Substitutions in a minibinder against an outer membrane efflux protein

The surface covered by the binder was a largely helical face of an outer membrane efflux protein from Bacteroides oleiciplenus YIT 12058, where leucine, methionine and tyrosine side chains lay among arginines and lysines. The target sequence may represent one domain of that protein. All structures and binding effects described here were predicted, and none was measured.

Target sequence: MYSEIEQAVADMNGQADEFYQADRQEEAMKIAHQLNLRKYEEGLVSAIDLHTSANRLMQARAEKLNARLKYSLKKRLVNYYKGEPFIGE

Starting minibinder, 88 residues: MPPPPPLSPELLQYKEEYDELMRLVQKAATTGSPRAFRVLARAAKLLDDDDDDDDDEDRRREFRRLIRELRAANDEKYDAEDAAVALL

Predicted complex (target, then binder):
Amino acid sequence: MYSEIEQAVADMNGQADEFYQADRQEEAMKIAHQLNLRKYEEGLVSAIDLHTSANRLMQARAEKLNARLKYSLKKRLVNYYKGEPFIGE
Amino acid sequence: MPPPPPLSPELLQYKEEYDELMRLVQKAATTGSPRAFRVLARAAKLLDDDDDDDDDEDRRREFRRLIRELRAANDEKYDAEDAAVALL
Repeated sequence: MYSEIEQAVADMNGQADEFYQADRQEEAMKIAHQLNLRKYEEGLVSAIDLHTSANRLMQARAEKLNARLKYSLKKRLVNYYKGEPFIGE
Repeated sequence: MPPPPPLSPELLQYKEEYDELMRLVQKAATTGSPRAFRVLARAAKLLDDDDDDDDDEDRRREFRRLIRELRAANDEKYDAEDAAVALL
């Protein structure tokens, strides 16, 4: 019981760190794609450059959402192992 | 040291829905469908409202809805340039 709770908490904390990193990467890819989109609309970059930043943003969004989902699941596992009171105690 | 409690049927079902949703999220990134990304935006918003008073049954109902929508959206054909322009 005690070592499973410690492992579950460590897993949850690691997943929270992974989500934070994914969130930062998604924001960086979003800013990069916004810039490329403006340049593309002005005729300053090719469609290849636009697709490249779009693909990177698509992947970063998927990784961020999946990291958030994994964190939610691990948090429930931690609460389950802690034996949350059925009647609120 | 007492053994850990077994996973409840409800928690196991919740895990399965999470696993399926994660699989479909990754497929959406590979296909790049604009409809799939609109569904992902709704999923992200649902998770951003994760507070203490969330009803688990409502959240699970929304996850099942998102799974159905992502499956349909991932099969759609689309114009890649239009999708890249609309991605934000």

In the starting model, the binder's proline-rich N-terminal loop lay against target Tyr80 and Tyr81, and helix 1 ran along the target from Arg76 to Gln59. Helix 2 met target Met58, Leu65 and Arg68, an aspartate-rich loop paired with target arginines, and helix 4 reached target His33, Tyr40 and Leu57. Each candidate carried substitutions in the binder and was compared with the parent, the best design up to that point.

(1) With p.Leu11Phe swapped in, the design became a stronger predicted binder. Leu11, in helix 1, had rested against target Tyr80, whereas the phenylalanine also reached target Arg76 and Leu77. A broad aromatic ring probably covered this largely nonpolar patch more fully. This candidate became the parent.

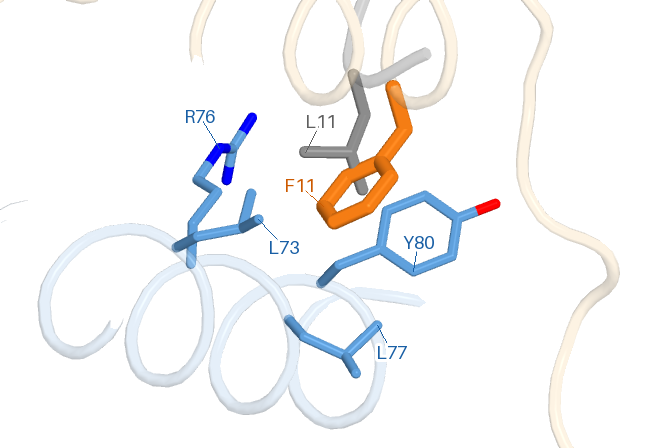
Binder p.Leu11Phe beside target Leu73, Arg76, Leu77 and Tyr80, with the old side chain gray, the new one orange and target residues blue, as in all close-ups. The close-ups each come from a single predicted structure, whose polar contacts are dashed; the description keeps to bonds found in a majority of the models.

(2) For p.Ser8Phe/p.Phe37Trp, the prediction in a word was worse. Trp37, in helix 2, kept target Met58 and added Ala54. In the N-terminal loop, however, Phe8 made no lasting contact, and binder positions 6 and 8 lost their backbone hydrogen bonds with target Tyr80. Loosening of this loop was a plausible cause, although neither substitution was tested alone.

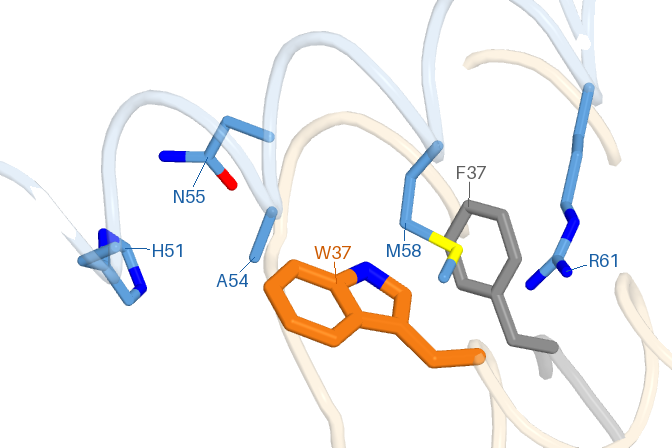
Binder p.Phe37Trp beside target Ala54, Asn55, Met58 and Arg61.

(3) All told, the p.Asp50Glu candidate was predicted to bind much as the parent did. Both side chains formed a salt bridge from the acidic loop to target Arg68. The flexible loop apparently absorbed the extra methylene group, and the parent was kept.

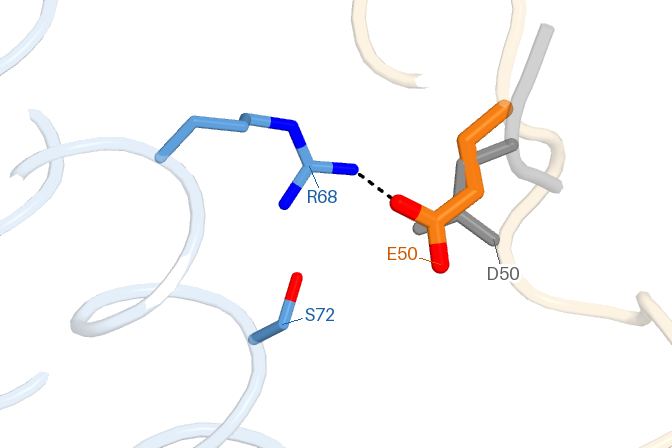
Binder p.Asp50Glu beside target Arg68 and Ser72.

(4) By the model's reckoning, p.Val25Thr was about as good a binder as the parent. Threonine has nearly the same branched shape as valine, and it sat against the same target residues, Ala62, Leu65 and Asn66. This helix 1 site appeared to tolerate a hydroxyl group without rewarding it.

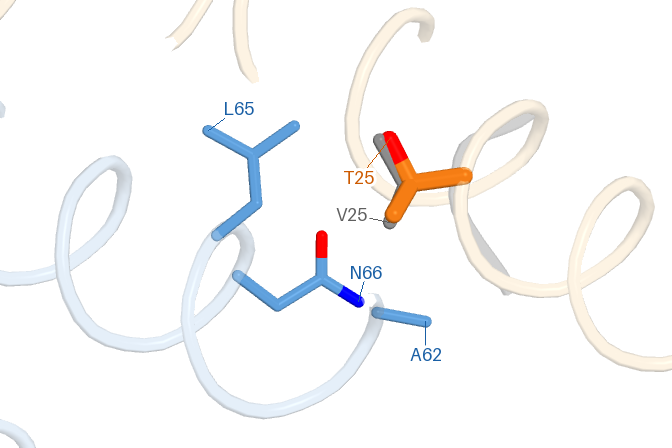
Binder p.Val25Thr beside target Ala62, Leu65 and Asn66.

(5) Candidate p.Phe37Trp/p.Ala84Ile gave approximate parity in predicted affinity. Trp37 extended from target Met58 to Ala54 and Asn55. In helix 4, Ile84 met target His51, giving up the alanine's contact with Leu50 and backbone hydrogen bond with His33. Gains and losses may have cancelled. Since Trp37 was tolerated here, suspicion for candidate 2 fell more on Phe8.

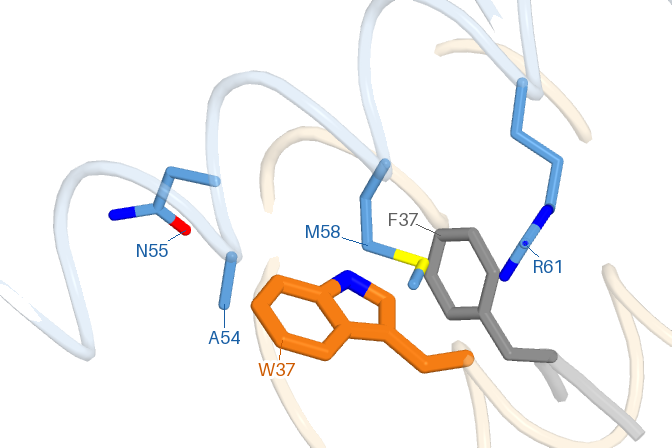
Binder p.Phe37Trp beside target Ala54, Asn55, Met58 and Arg61.

(6) Relative to the parent, p.Lys15Arg/p.Leu47Tyr made a roughly equivalent binder in the predictions. Arg15, in helix 1, lay against target Leu73 as the lysine had. Tyr47, in helix 2, added target Leu65 to Arg68 and Leu69 but lost the backbone hydrogen bond with Arg68. Binder Asp54 gained a salt bridge to target Arg68 while binder Asp56 lost its bridge to Arg76, suggesting rearrangement without net benefit.

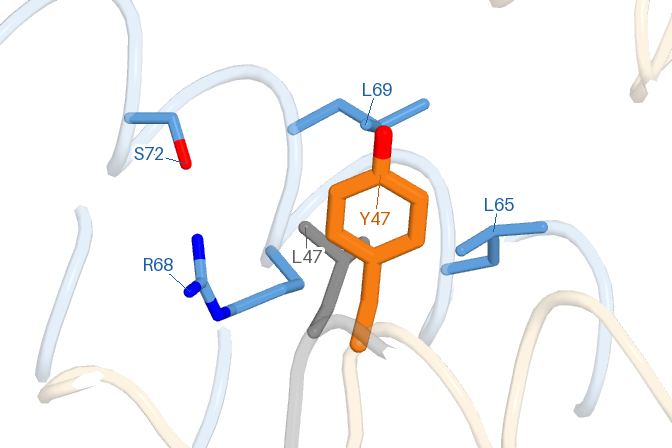
Binder p.Leu47Tyr beside target Leu65, Arg68, Leu69 and Ser72.

(7) Introducing p.Met22Ser/p.Ala80Ile left a weaker predicted binder. Met22, in helix 1, had stretched across target Asn66, Leu69 and Lys70, whereas the short serine offered only a hydrogen bond to Asn66. In helix 4, Ile80 settled against target His51, which the alanine had only grazed. Lost nonpolar coverage at position 22 was the likelier cause, though the pairing left this open.

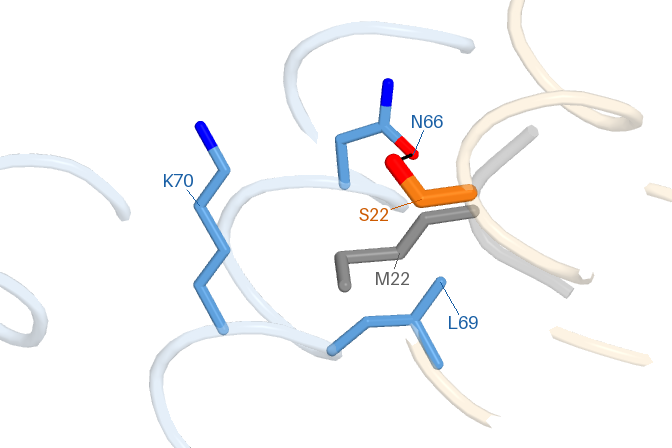
Binder p.Met22Ser beside target Asn66, Leu69 and Lys70.

(8) The predicted verdict on p.Met22His was far worse. Histidine still touched target Asn66, but the backbone hydrogen bond there was gone, as were the contacts with Leu69 and Lys70. Like serine, the polar ring seemed unable to replace a long, flexible, nonpolar chain. This substitution was made alone, so it established the sensitivity of position 22 in the model.

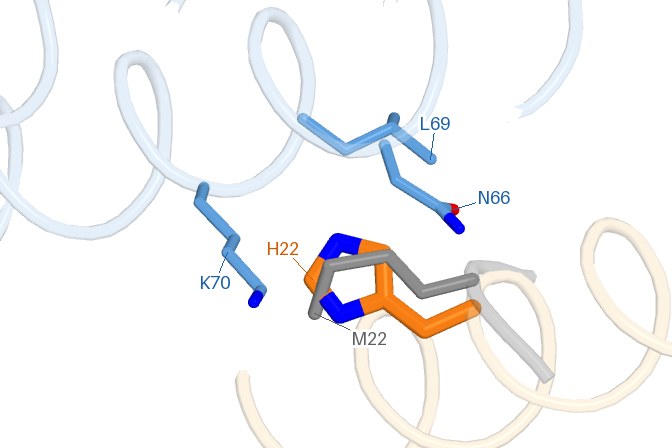
Binder p.Met22His beside target Asn66, Leu69 and Lys70.

(9) Overall, p.Pro5Ser/p.Ser8Pro was predicted to bind the target more weakly. Ser5 traded the proline's contacts with target Tyr80 and Tyr81 for a hydrogen bond to Glu4. Pro8 touched target Tyr80, but the backbone hydrogen bonds from binder positions 6 and 8 disappeared. Proline lacks an amide hydrogen and restricts the backbone, which may have unseated the loop, although Ser5 could also have contributed.

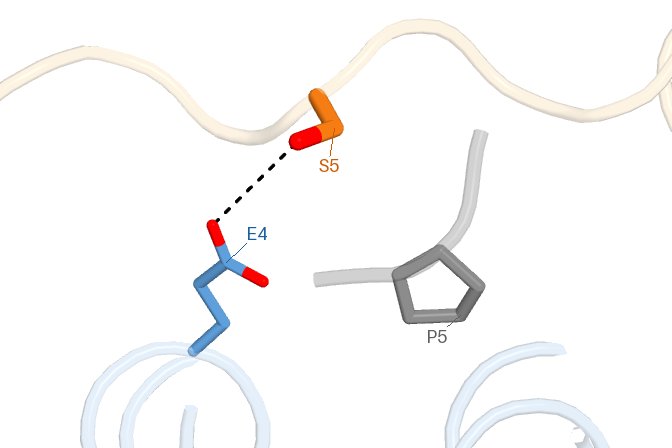
Binder p.Pro5Ser beside target Glu4, with the old binder laid onto the new pose.

(10) According to the model, p.Val25Phe was a weaker binder than the parent. The ring met target Ala62, Leu65 and Asn66, as valine had, but binder Met22 lost its backbone hydrogen bond with Asn66. Binder Phe11 and Ala43 also parted from target Tyr80 and Leu65, respectively. Given the tolerance of threonine, the site appeared limited by size, with the ring displacing neighboring contacts.

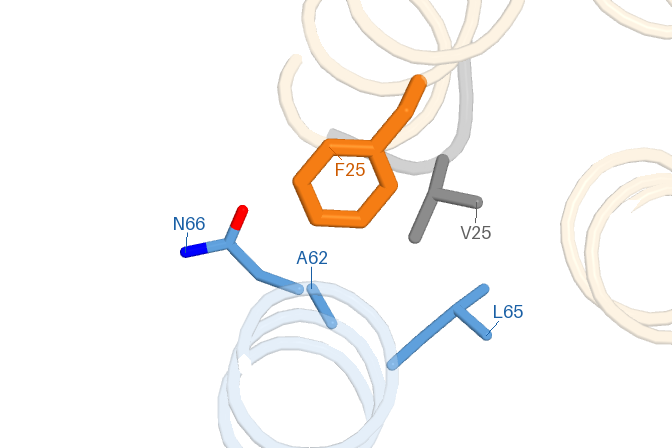
Binder p.Val25Phe beside target Ala62, Leu65 and Asn66.

(11) For p.Glu81Asn, predicted affinity stayed about level. Glu81, in helix 4, had touched and hydrogen bonded to target Tyr40, and the shorter asparagine bonded to target His51 instead. One polar partner apparently served about as well as the other.

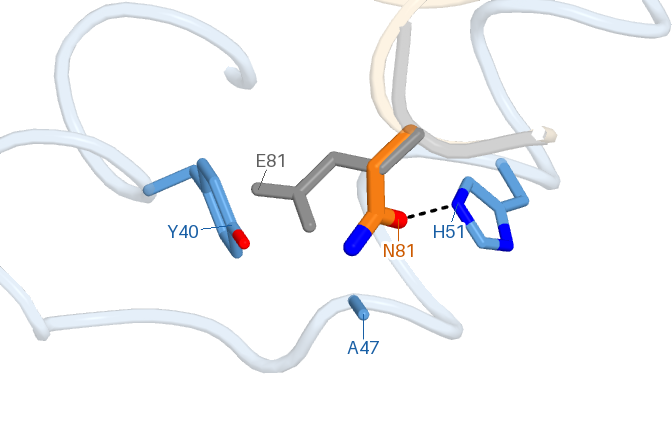
Binder p.Glu81Asn beside target Tyr40, Ala47 and His51.

(12) Compared with the parent, p.Ser8Pro/p.Phe11Leu made a poorer predicted binder. Pro8 again touched target Tyr80 at the expense of the loop's backbone hydrogen bonds, and binder Leu7 lost that tyrosine too. The restored Leu11 reached target Arg76, Leu77 and Tyr80, just as phenylalanine had, so the identity of its partners did not explain the ring's earlier advantage. Both the smaller side chain and the disturbed loop may have mattered.

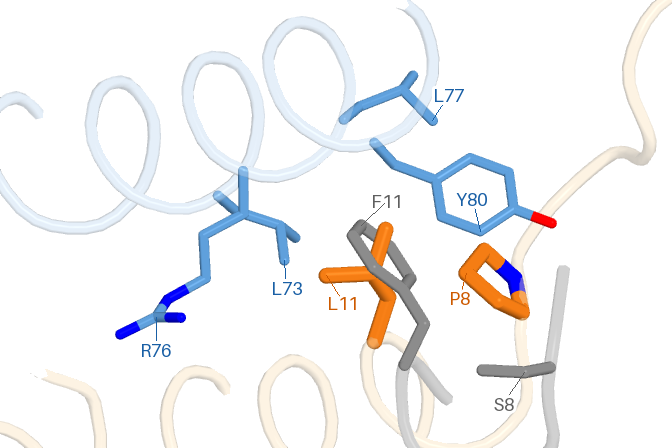
Binder p.Ser8Pro/p.Phe11Leu near target Leu73, Arg76, Leu77 and Tyr80.

(13) With p.Tyr18Pro in place, the design ended up a far weaker predicted binder. Tyr18 had spanned target Leu69, Ser72 and Leu73 from the middle of helix 1, and without it the model could not place the binder reliably. Proline both removed a large contact surface and probably disrupted the helix, and these effects could not be separated.

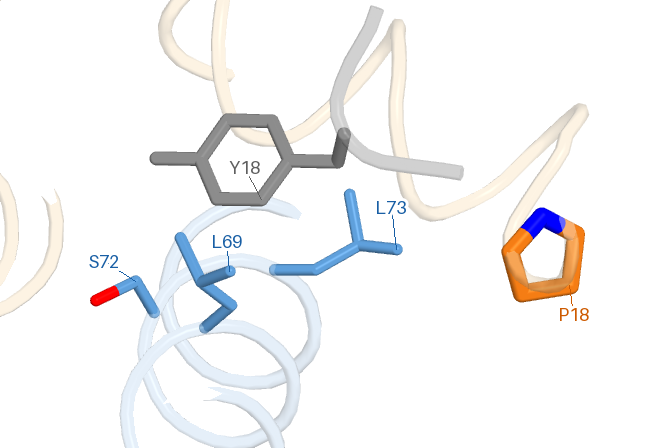
Binder p.Tyr18Pro, laid onto the parent's pose, beside target Leu69, Ser72 and Leu73.

(14) In a word, the predicted effect of p.Pro4Ser/p.Asp56Ser was neutral. Ser4 kept target Glu4 but lost Tyr81. Ser56 gave up the salt bridge to target Arg76, which neighboring binder Asp55 took over. The run of aspartates in this loop seemed to provide spare partners for the arginine.

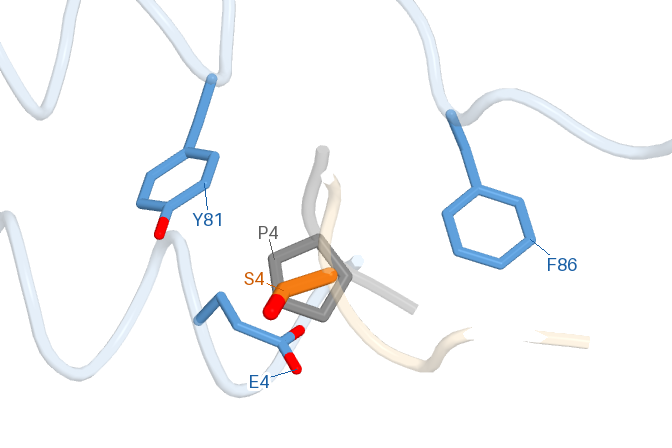
Binder p.Pro4Ser beside target Glu4, Tyr81 and Phe86.

(15) Taken as a whole, p.Ala29Glu was predicted to bind far more weakly. Ala29, in helix 1, had sat against target Gln59. Glutamate reached Ala62 as well but formed no salt bridge, and binder Met22 lost its backbone hydrogen bond with target Asn66. A larger side chain with an unpaired charge probably fitted poorly where the helices approached closely.

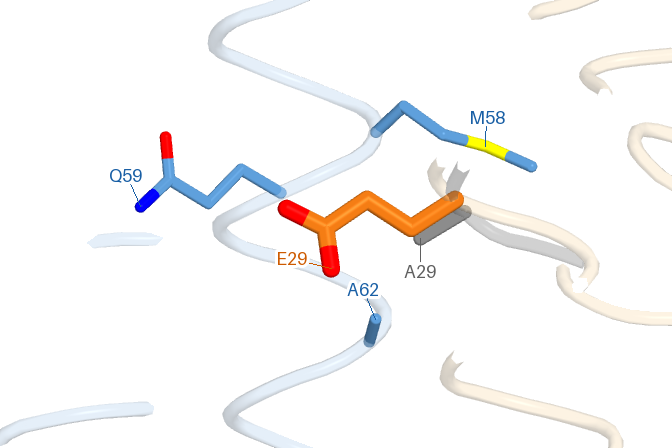
Binder p.Ala29Glu beside target Met58, Gln59 and Ala62.

(16) The model rated p.Leu7Ala/p.Leu87Lys a far weaker binder than the parent. Ala7 no longer reached target Tyr80. Leu87, in helix 4, had nestled among target His33, Ala54, Leu57 and Met58, with a backbone hydrogen bond to Arg61, and lysine retained only Ala54. A charge was likely unsuited to that mostly nonpolar site, but both ends of the binder were altered, so neither could be blamed alone.

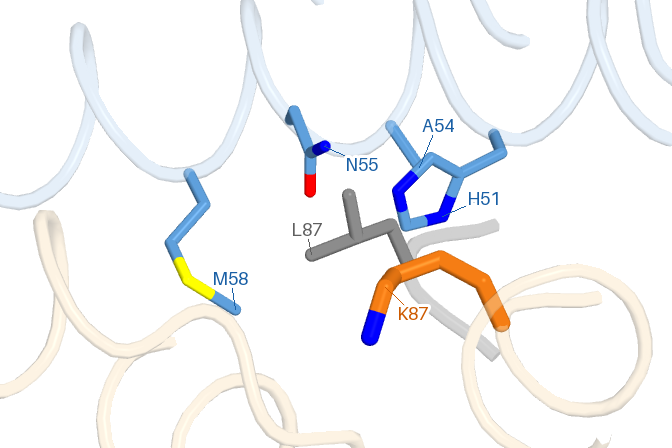
Binder p.Leu87Lys beside target His51, Ala54, Asn55 and Met58, with the old binder laid onto the new pose.

(17) Candidate p.Pro4Ile/p.Ala84Pro showed a loss of predicted affinity. Ile4 kept target Tyr81 and exchanged Glu4 for Ile5. Pro84 lost the alanine's hold on target His33 and Leu50, while binder Val85 moved against Leu50 and His51. Proline may have distorted helix 4, which would fit the tolerance of isoleucine there in candidate 5, but its effect was not isolated.

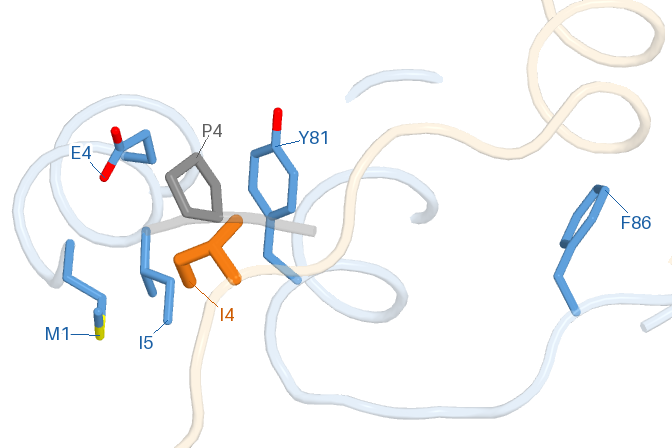
Binder p.Pro4Ile beside target Met1, Glu4, Ile5, Tyr81 and Phe86.

(18) Set against the parent, p.Leu47Phe/p.Glu81Asp made an about equally good binder in the model. Phe47 preserved the leucine's contacts with target Arg68 and Leu69, including the backbone hydrogen bond. Asp81 switched its hydrogen bond from target Tyr40 to His51, as asparagine had. Both positions again appeared permissive.

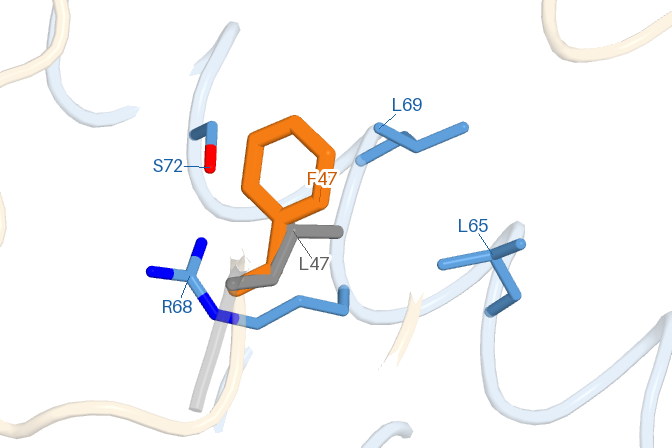
Binder p.Leu47Phe beside target Leu65, Arg68, Leu69 and Ser72.

(19) Exchanging in p.Ala43Val/p.Asp55Leu produced a stronger predicted binder. Val43, in helix 2, kept the alanine's contact with target Leu65. Asp55 had lacked a stable partner, whereas Leu55 lay against target Arg76, Phe86 and Ile87. Binder Glu10 also reached target Ile87, and binder Asp51 gained a salt bridge to Lys75, while Asp56 lost its bridge to Arg76. Covering the target's nonpolar C-terminal loop was a plausible source of the gain, although Val43 may have shared in it. This candidate became the parent.

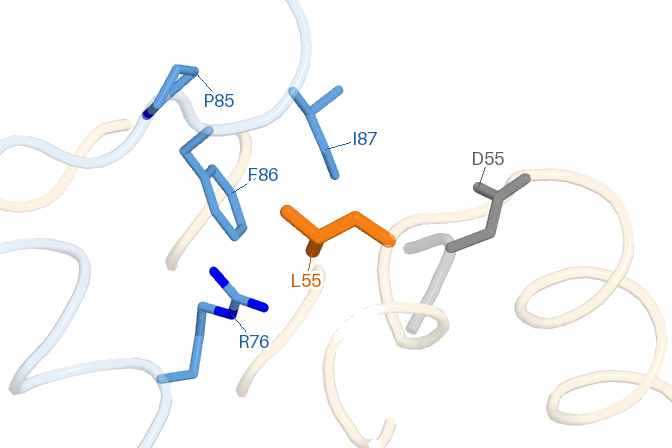
Binder p.Asp55Leu beside target Arg76, Pro85, Phe86 and Ile87, with the old binder laid onto the new pose.

The best design overall was candidate 19, which carried p.Leu11Phe/p.Ala43Val/p.Asp55Leu relative to the start. It was predicted to bind far better than the starting design, and its interface was modelled with confidence.

Final sequence: MPPPPPLSPEFLQYKEEYDELMRLVQKAATTGSPRAFRVLARVAKLLDDDDDDDLDEDRRREFRRLIRELRAANDEKYDAEDAAVALL

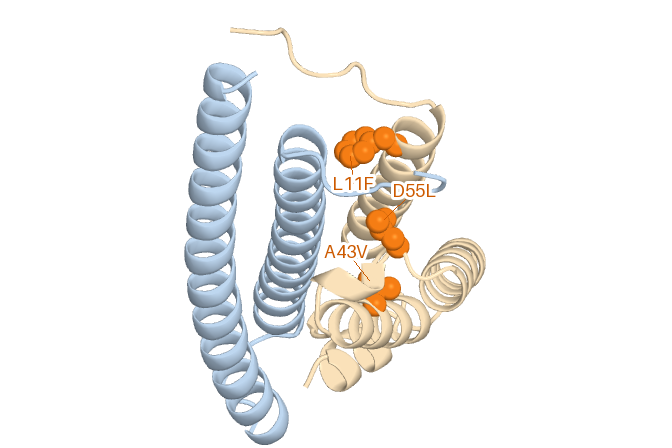
The final complex, with the target pale blue, the binder pale orange and side chains that differ from the start as orange spheres.

The predictions favored a binder that covered the target's nonpolar surface with side chains sized to each site. Helix 1 carried much of the interface, with an aromatic ring at position 11 against target Leu77 and Tyr80, Tyr18 across target Leu69 and Leu73, and a long nonpolar Met22 over target Asn66, Leu69 and Lys70. Positions 25 and 29 suited small side chains, valine or threonine at the former and alanine at the latter. Evidence from paired substitutions also favored leucine at 55 against target Phe86 and Ile87, together with valine at 43 against target Leu65. It likewise supported keeping Leu87 against target Leu57 and Met58, and Leu7 and Ser8 in the loop that held target Tyr80.

Acidic loop residues complemented target Arg68, Lys75 and Arg76, though the exact pairings appeared interchangeable. Binder positions 37 and 47 accepted larger aromatic residues, and position 81 accepted shorter polar ones, without predicted benefit. The predictions argued against polar replacements at 22, bulk at 25, glutamate at 29 and proline at 18. Less directly, they also disfavored lysine at 87, proline at 84, and changes that broke the N-terminal loop's backbone hydrogen bonds with target Tyr80.